Designing a minibinder against a DUF2188 domain-containing protein

The target was a DUF2188 domain-containing protein from Bacteroidales, or possibly one domain of it, and the binder was an 85-residue miniprotein.

Target sequence: MTQNRIHPADDVLVELYFDGKKIDTYEGSGFHTIEEAVRNAYDGSERANVNIEDYVFRVTNLADKTSARYRVNAGGNVKILPEE

Starting binder: MPLILEFRLEREVGPLRVRVYKVLNSPDPRVTHYIALVEYDGREWALPVVAKGRSASISRASGAEGLPADVRRIIREIVKEVHAQ

This is the structural model for those sequences.
Amino acid sequence: MTQNRIHPADDVLVELYFDGKKIDTYEGSGFHTIEEAVRNAYDGSERANVNIEDYVFRVTNLADKTSARYRVNAGGNVKILPEE
Amino acid sequence: MPLILEFRLEREVGPLRVRVYKVLNSPDPRVTHYIALVEYDGREWALPVVAKGRSASISRASGAEGLPADVRRIIREIVKEVHAQ
């Protein structure tokens, strides 16, 4: 099992944090990876002058209740963060 | 700037009535933006929905929590069908 996989039927919650504040929340499905879910939420948020690497994303899989925080590195790869 | 909307579909599923509009003046075309006008249980919602490929997500900031989770899933599936056209 990889930490990056999501079943596309699963409902997923993506919360976008900028400067420690939650600024957007999306609930969706059809994602195969955490990267896909995170990028979809970033693209939908469309906040000017905020780069994807400036966000912390909390991704919660609502089907299995798992949750973790992520960042996107400068190279475009998703990295899991330790819990605060 | 006002939203420019294109009506795409209206559907009823039991007590749920959904009208889906495509947002035509989105400044970033990396995802397609929709508005779902939802009537359910005597209440109304205007839900922003984003879609890309075979995925769709509802913005929760618009009060979507007032709808049951299974209803929100039906709404997303309807938008996916519209997006696949």
């Amino acid at each position: 099992m990889t930490q990056n996989r999501i079943h596309p039927a699963d409902d997923v919650l993506v919360e976008l944090y900028f400067d420690g504040k939650k600024i957007d929340t999306y609930e969706g499905s059809g994602f195969h990876t955490i990267e896909e879910a995170v990028r979809n939420a970033y693209d939908g948020s469309e906040r000017a002058n905020v780069n994807i690497e400036d966000y912390v994303f909390r991704v919660t899989n609502l089907a299995d209740k798992t949750s973790a925080r992520y960042r996107v590195n400068a190279g475009g790869n998703v990295k899991i963060l330790p819990e605060e | 700037m006002p939203l420019i909307l294109e009506f795409r579909l209206e559907r009823e599923v039991g007590p749920l009535r959904v009208r889906v509009y495509k947002v035509l003046n989105s400044p970033d075309p990396r995802v397609t933006h929709y508005i779902a006008l939802v009537e359910y249980d005597g209440r109304e919602w205007a839900l922003p929905v984003v879609a890309k490929g075979r995925s769709a997500s509802i913005s929760r900031a618009s009060g979507a929590e007032g709808l049951p989770a299974d209803v929100r899933r039906i709404i997303r599936e309807i938008v996916k069908e519209v997006h696949a056209q």

The target's site comprised a strand from D24 to S29, a helix bearing N40, D43 and G44, and loop residues including D11, F31 and E46. The starting binder paired its fifth strand with that target strand, while its helix presented basic side chains to the target's D11 and E27. All structures and binding outcomes here were predicted by modelling, not measured. Each candidate was made from the current lead, the best design up to that point.

1. If the swaps R to E at position 72 and R to M at position 73 were made, binding would probably be severely compromised. These binder helix arginines had formed salt bridges with the target's E27 and D11, respectively. The candidate could not be placed reliably on the target, but losing both bridges and bringing an acid near E27 was a plausible cause. The starting design remained the current lead.

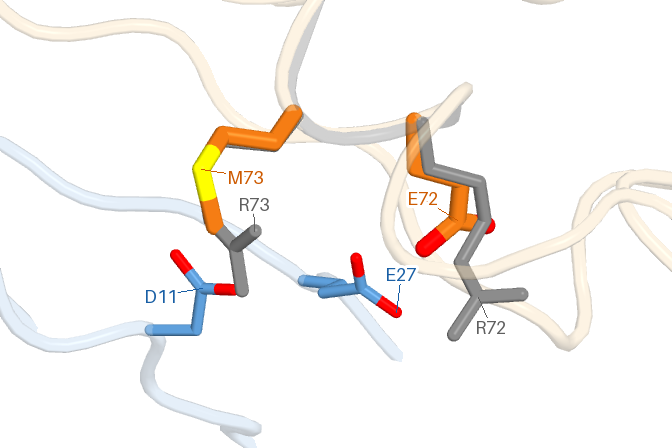
R to E at position 72 and R to M at position 73, overlaid on the earlier pose, with old side chains gray, new ones orange and target D11 and E27 blue. Each close-up shows one of several predicted models, with close polar atoms joined by dashes; the text goes by what most predictions agree on, which may be fewer bonds.

2. In this binder, D to S at position 28 was predicted to boost binding. The loop aspartate had only grazed the target's E46, and the serine made similarly faint contact with the target's D43. Such contacts explained little, though removing a negative charge beside an acidic patch may have eased repulsion. The swap was carried forward.

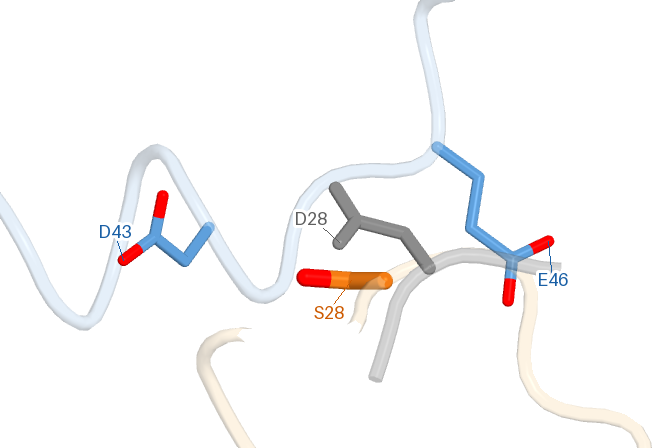
D to S at position 28, with target D43 and E46.

3. Carrying R to E at position 72 and R to L at position 76, the modelled complex appeared far less stable than the current lead. Both binder arginines had formed salt bridges with the target's E27, and R76 also reached the target's D11 and G28. No trustworthy pose emerged. The charge reversal shared with candidate 1 was a suspect, although neither candidate isolated it. Both swaps were dropped.

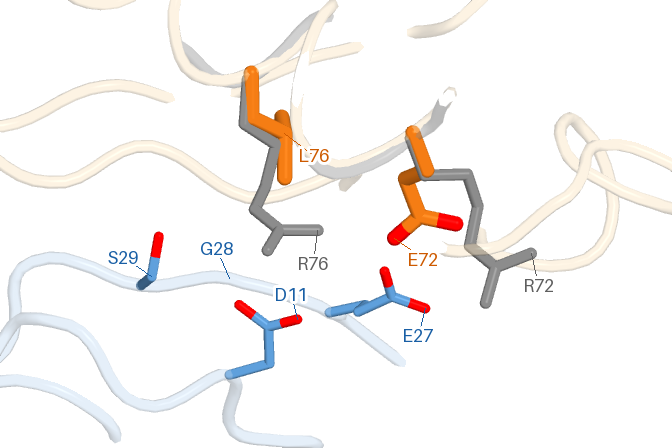
R to E at position 72 and R to L at position 76, overlaid on the earlier pose, with target D11, E27, G28 and S29.

4. If S to K at position 59 were introduced, binding would probably be improved. On the binder's fifth strand, serine had rested against the target's Y26. Lysine kept that contact and added a salt bridge to the target's D24, despite lying near the target's positively charged R47. A side chain long enough to reach both D24 and Y26 may have been the advantage. This candidate became the current lead.

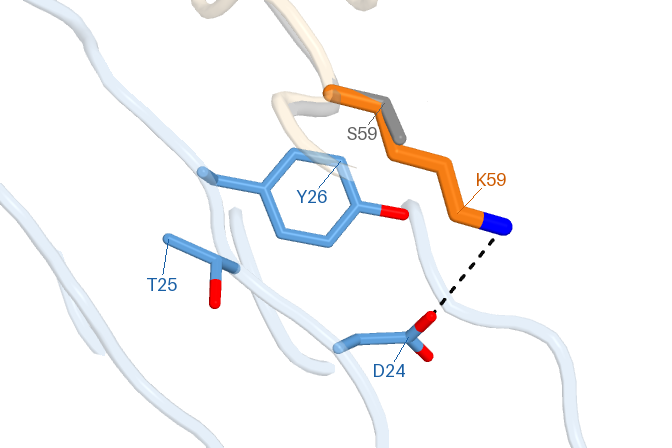
S to K at position 59, with target D24, T25 and Y26.

5. In this binder, A to S at position 56 reduced predicted binding. Either residue joined the fifth strand to the target's S29 through a backbone hydrogen bond. Among several shifts elsewhere, the binder's K80 lost its hydrogen bond to S29. The added hydroxyl may have disturbed that neighbourhood, but the contacts gave no clear cause. Alanine stayed.

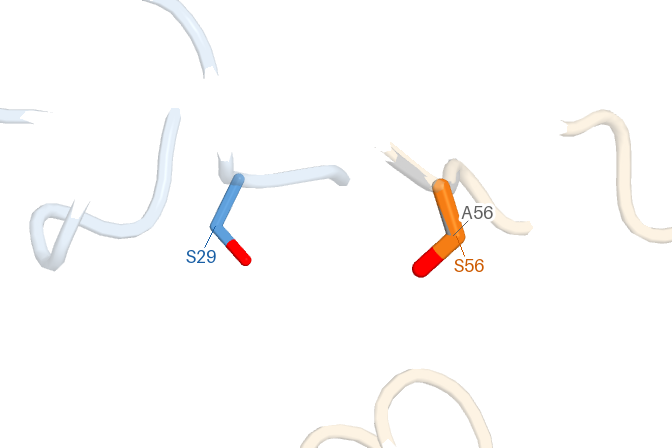
A to S at position 56, with target S29.

6. With K to N at position 59 and R to K at position 60, the computed complex appeared about as stable as the current lead. Asparagine traded the salt bridge for hydrogen bonds to the target's D24 and Y26. In the adjoining binder loop, lysine preserved arginine's bonds to the target's T25 and E27 but no longer touched L13. Similar polar contacts apparently sufficed, and neither swap was kept.

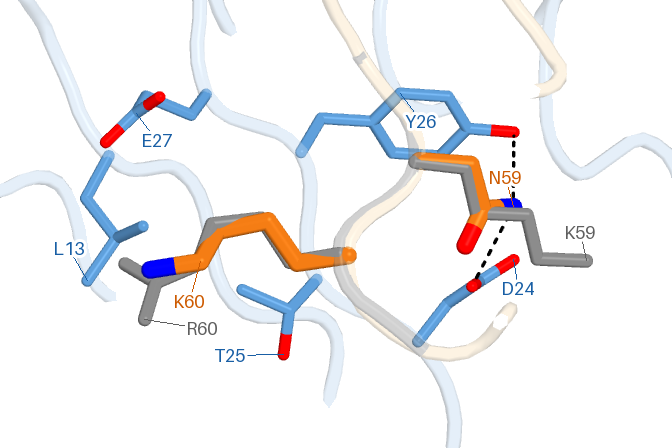
K to N at position 59 and R to K at position 60, with target L13 and D24 through E27.

7. If V to P at position 50 were made, binding would probably suffer. Valine, on the binder's fourth strand, had leaned against the target's Y26. Proline did too, and also reached the target's G44 and N40, but the binder's S28 lost hold of the target's E46. Proline restricts the backbone and lacks an amide hydrogen, so it may have distorted the sheet. Valine was retained.

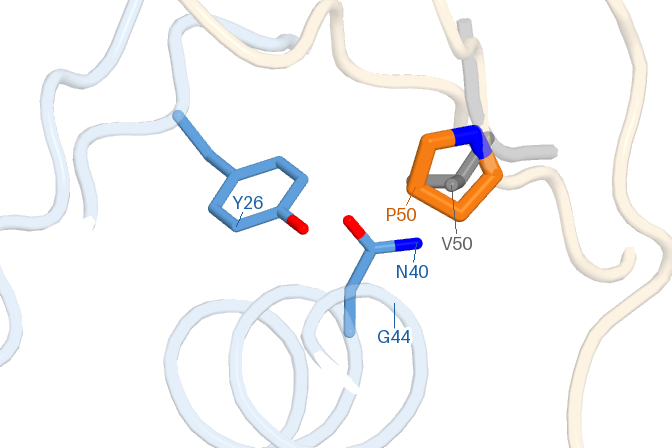
V to P at position 50, with target Y26, N40 and G44.

8. In this binder, S to T at position 57 was predicted to weaken binding. Serine, midway along the fifth strand, had contacted the target's Y26, whereas threonine also met E27, G28 and F31. Meanwhile, the backbone hydrogen bond between binder A56 and target S29 disappeared. The extra methyl group may have wedged the paired strands apart, and the swap was discarded.

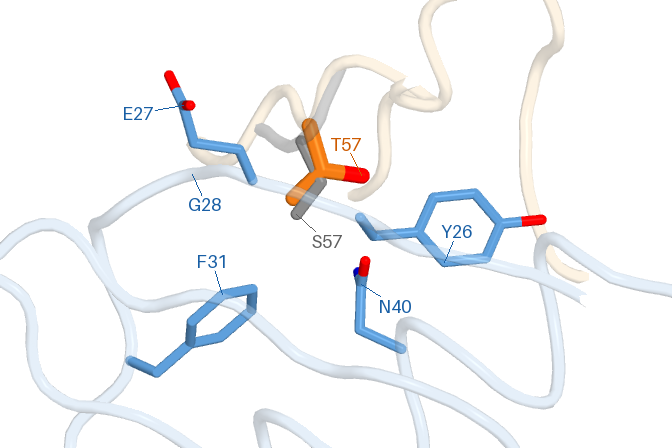
S to T at position 57, with target Y26, E27, G28, F31 and N40.

9. Carrying P to R at position 27 and R to M at position 60, the modelled complex appeared more stable than the current lead. Binder loop position 27 exchanged packing against the target's E46 for a backbone hydrogen bond to it. Methionine gave up the target's L13 and the salt bridge to E27, but lay along T25, Y26 and E27 with the backbone bond to T25 intact. Better packing or a freer loop could have helped, and the two effects were not separated. Both swaps were carried forward.

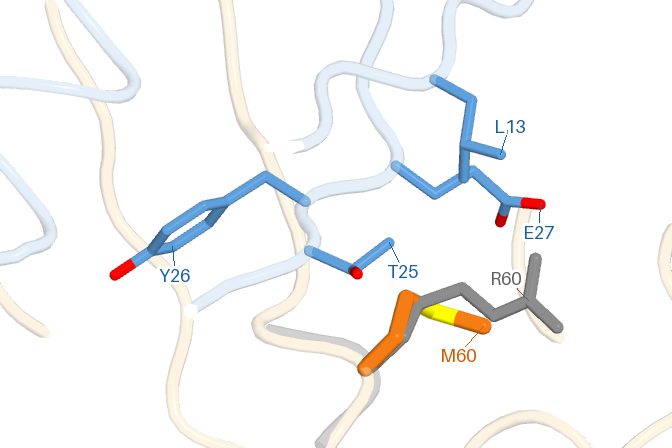
R to M at position 60, with target L13, T25, Y26 and E27.

10. If V to Y at position 31 were made, binding would probably be little changed. The loop valine had touched the target's D43, while the larger ring spread across R39, N40 and D43 on the target helix. However, the binder's R27 and S28 lost their backbone hydrogen bonds to the target's E46, so gains and losses may have cancelled. The current lead stood.

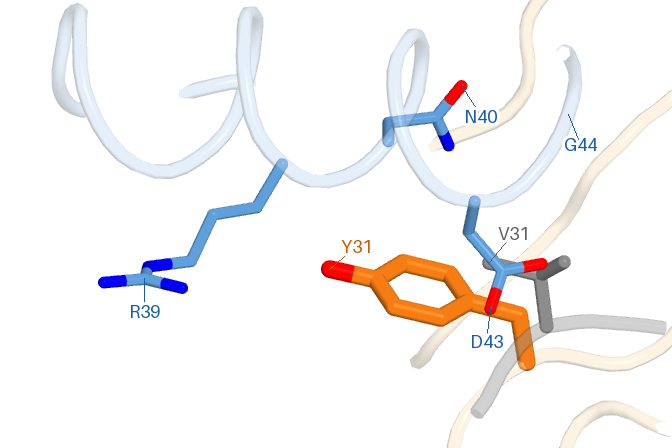
V to Y at position 31, with target R39, N40, D43 and G44.

11. In this binder, R to L at position 76 did not appreciably alter predicted binding. Leucine still sat against the target's G28, but the salt bridges to the target's D11 and E27 and the hydrogen bond to S29 were gone. The binder's R72 and R73 perhaps served those acids well enough. This pointed further toward position 72 as the trouble in candidate 3, although the current lead had changed since then. Arginine stayed.

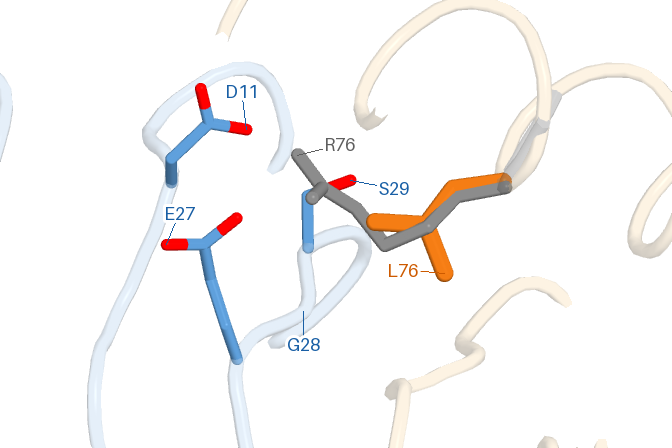
R to L at position 76, with target D11, E27, G28 and S29.

12. Bearing R to K at position 73, the predicted complex looked about as stable as the current lead. Lysine maintained the salt bridge from the binder helix to the target's D11, as might be expected of another long, positive side chain. The swap was not adopted.

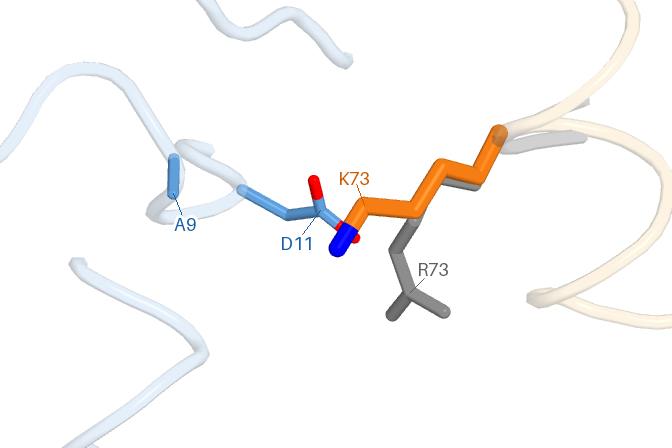
R to K at position 73, with target A9 and D11.

13. If H to R at position 33 and A to P at position 56 were combined, binding would probably be compromised. On the binder's third strand, arginine kept histidine's hydrogen bond to the target's G44 backbone and formed a salt bridge with E46. Proline, which cannot donate a backbone hydrogen bond, lost the pairing with the target's S29. That break seemed the likelier cause, though neither swap was tested alone. Both were dropped.

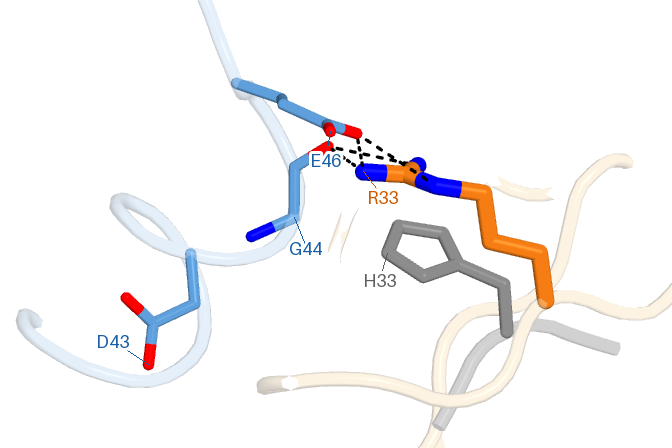
H to R at position 33, with target D43, G44 and E46.

14. In this binder, R to N at position 73 left computed binding about the same. The shorter, neutral side chain lost the salt bridge and only skimmed the target's D11 and S29. That bridge therefore seemed dispensable, at least with the binder's R76 still available to D11. The current lead was unchanged.

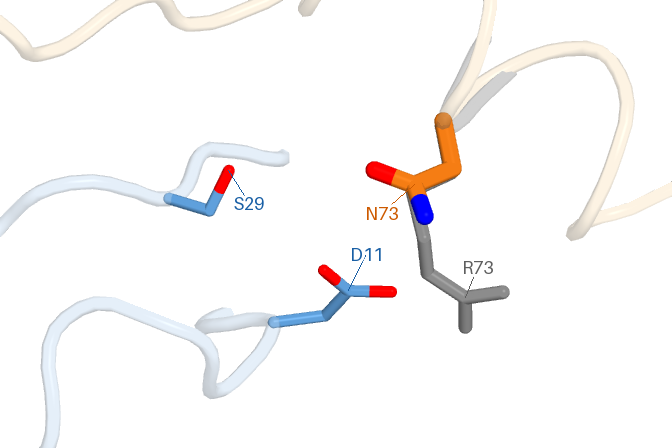
R to N at position 73, with target D11 and S29.

15. Carrying R to N at position 27, the modelled complex appeared roughly as stable as the current lead. Arginine had bonded through its backbone to the target's E46, whereas asparagine made no lasting contact. The gain in candidate 9 may thus have come from the methionine or from removing proline, rather than from arginine itself. The swap was not kept.

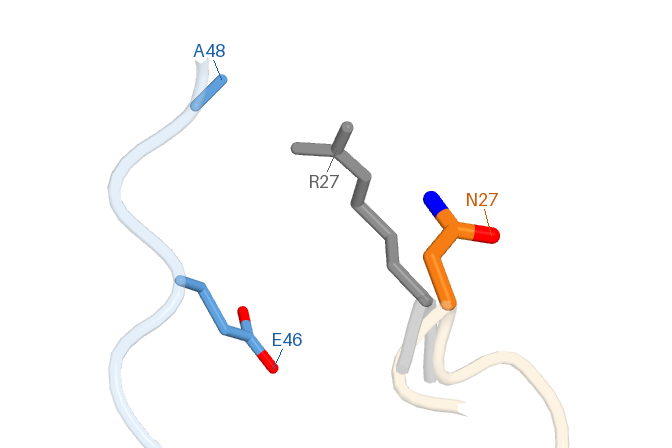
R to N at position 27, with target E46 and A48.

16. If K to F at position 59 were made, binding would probably be largely untouched. Phenylalanine lay against the target's D24 and Y26 without a salt bridge. Lysine, asparagine and phenylalanine all reached both residues, unlike the original serine, suggesting that reach mattered more than charge. Lysine stayed.

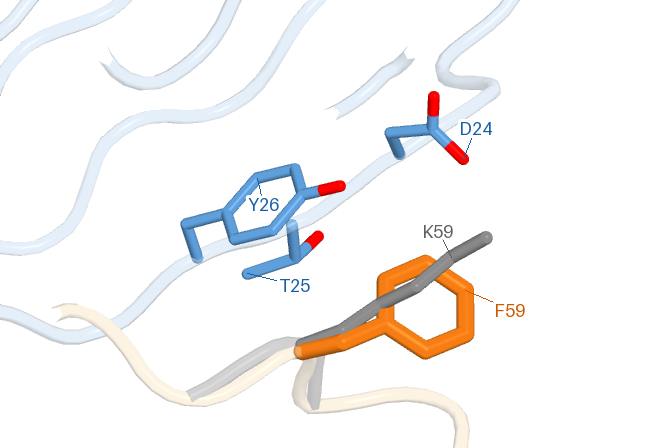
K to F at position 59, with target D24, T25 and Y26.

The best design was candidate 9, predicted to bind far better than the start, with a confidently modelled interface. It carried P to R at position 27, D to S at position 28, S to K at position 59 and R to M at position 60.

Final binder: MPLILEFRLEREVGPLRVRVYKVLNSRSPRVTHYIALVEYDGREWALPVVAKGRSASIKMASGAEGLPADVRRIIREIVKEVHAQ

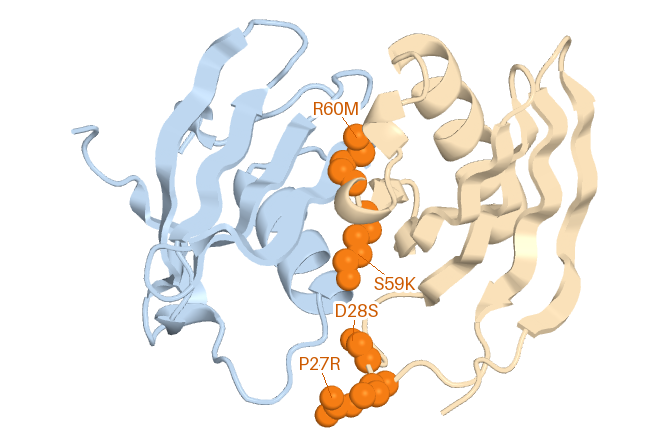
The whole final complex, with the target pale blue, the binder pale orange and side chains that differ from the start as orange spheres.

Against this target, the predictions favored intact backbone pairing from binder positions 56, 58 and 60 to the target's S29, E27 and T25. Alanine at 56 and serine at 57 did better than slightly larger residues. Position 59 suited a side chain spanning the target's D24 and Y26, whether charged, polar or aromatic, and position 60 accommodated methionine along the target strand.

Around that core, the predictions favored neutral serine over aspartate at binder position 28, and keeping arginine at 72 opposite the target's E27, although 72 was never changed alone. Binder positions 27, 31, 73 and 76 each tolerated individual swaps. The features to avoid appeared to be negative charge facing the target's acids, proline in the contacting strands, and added bulk at binder positions 56 and 57.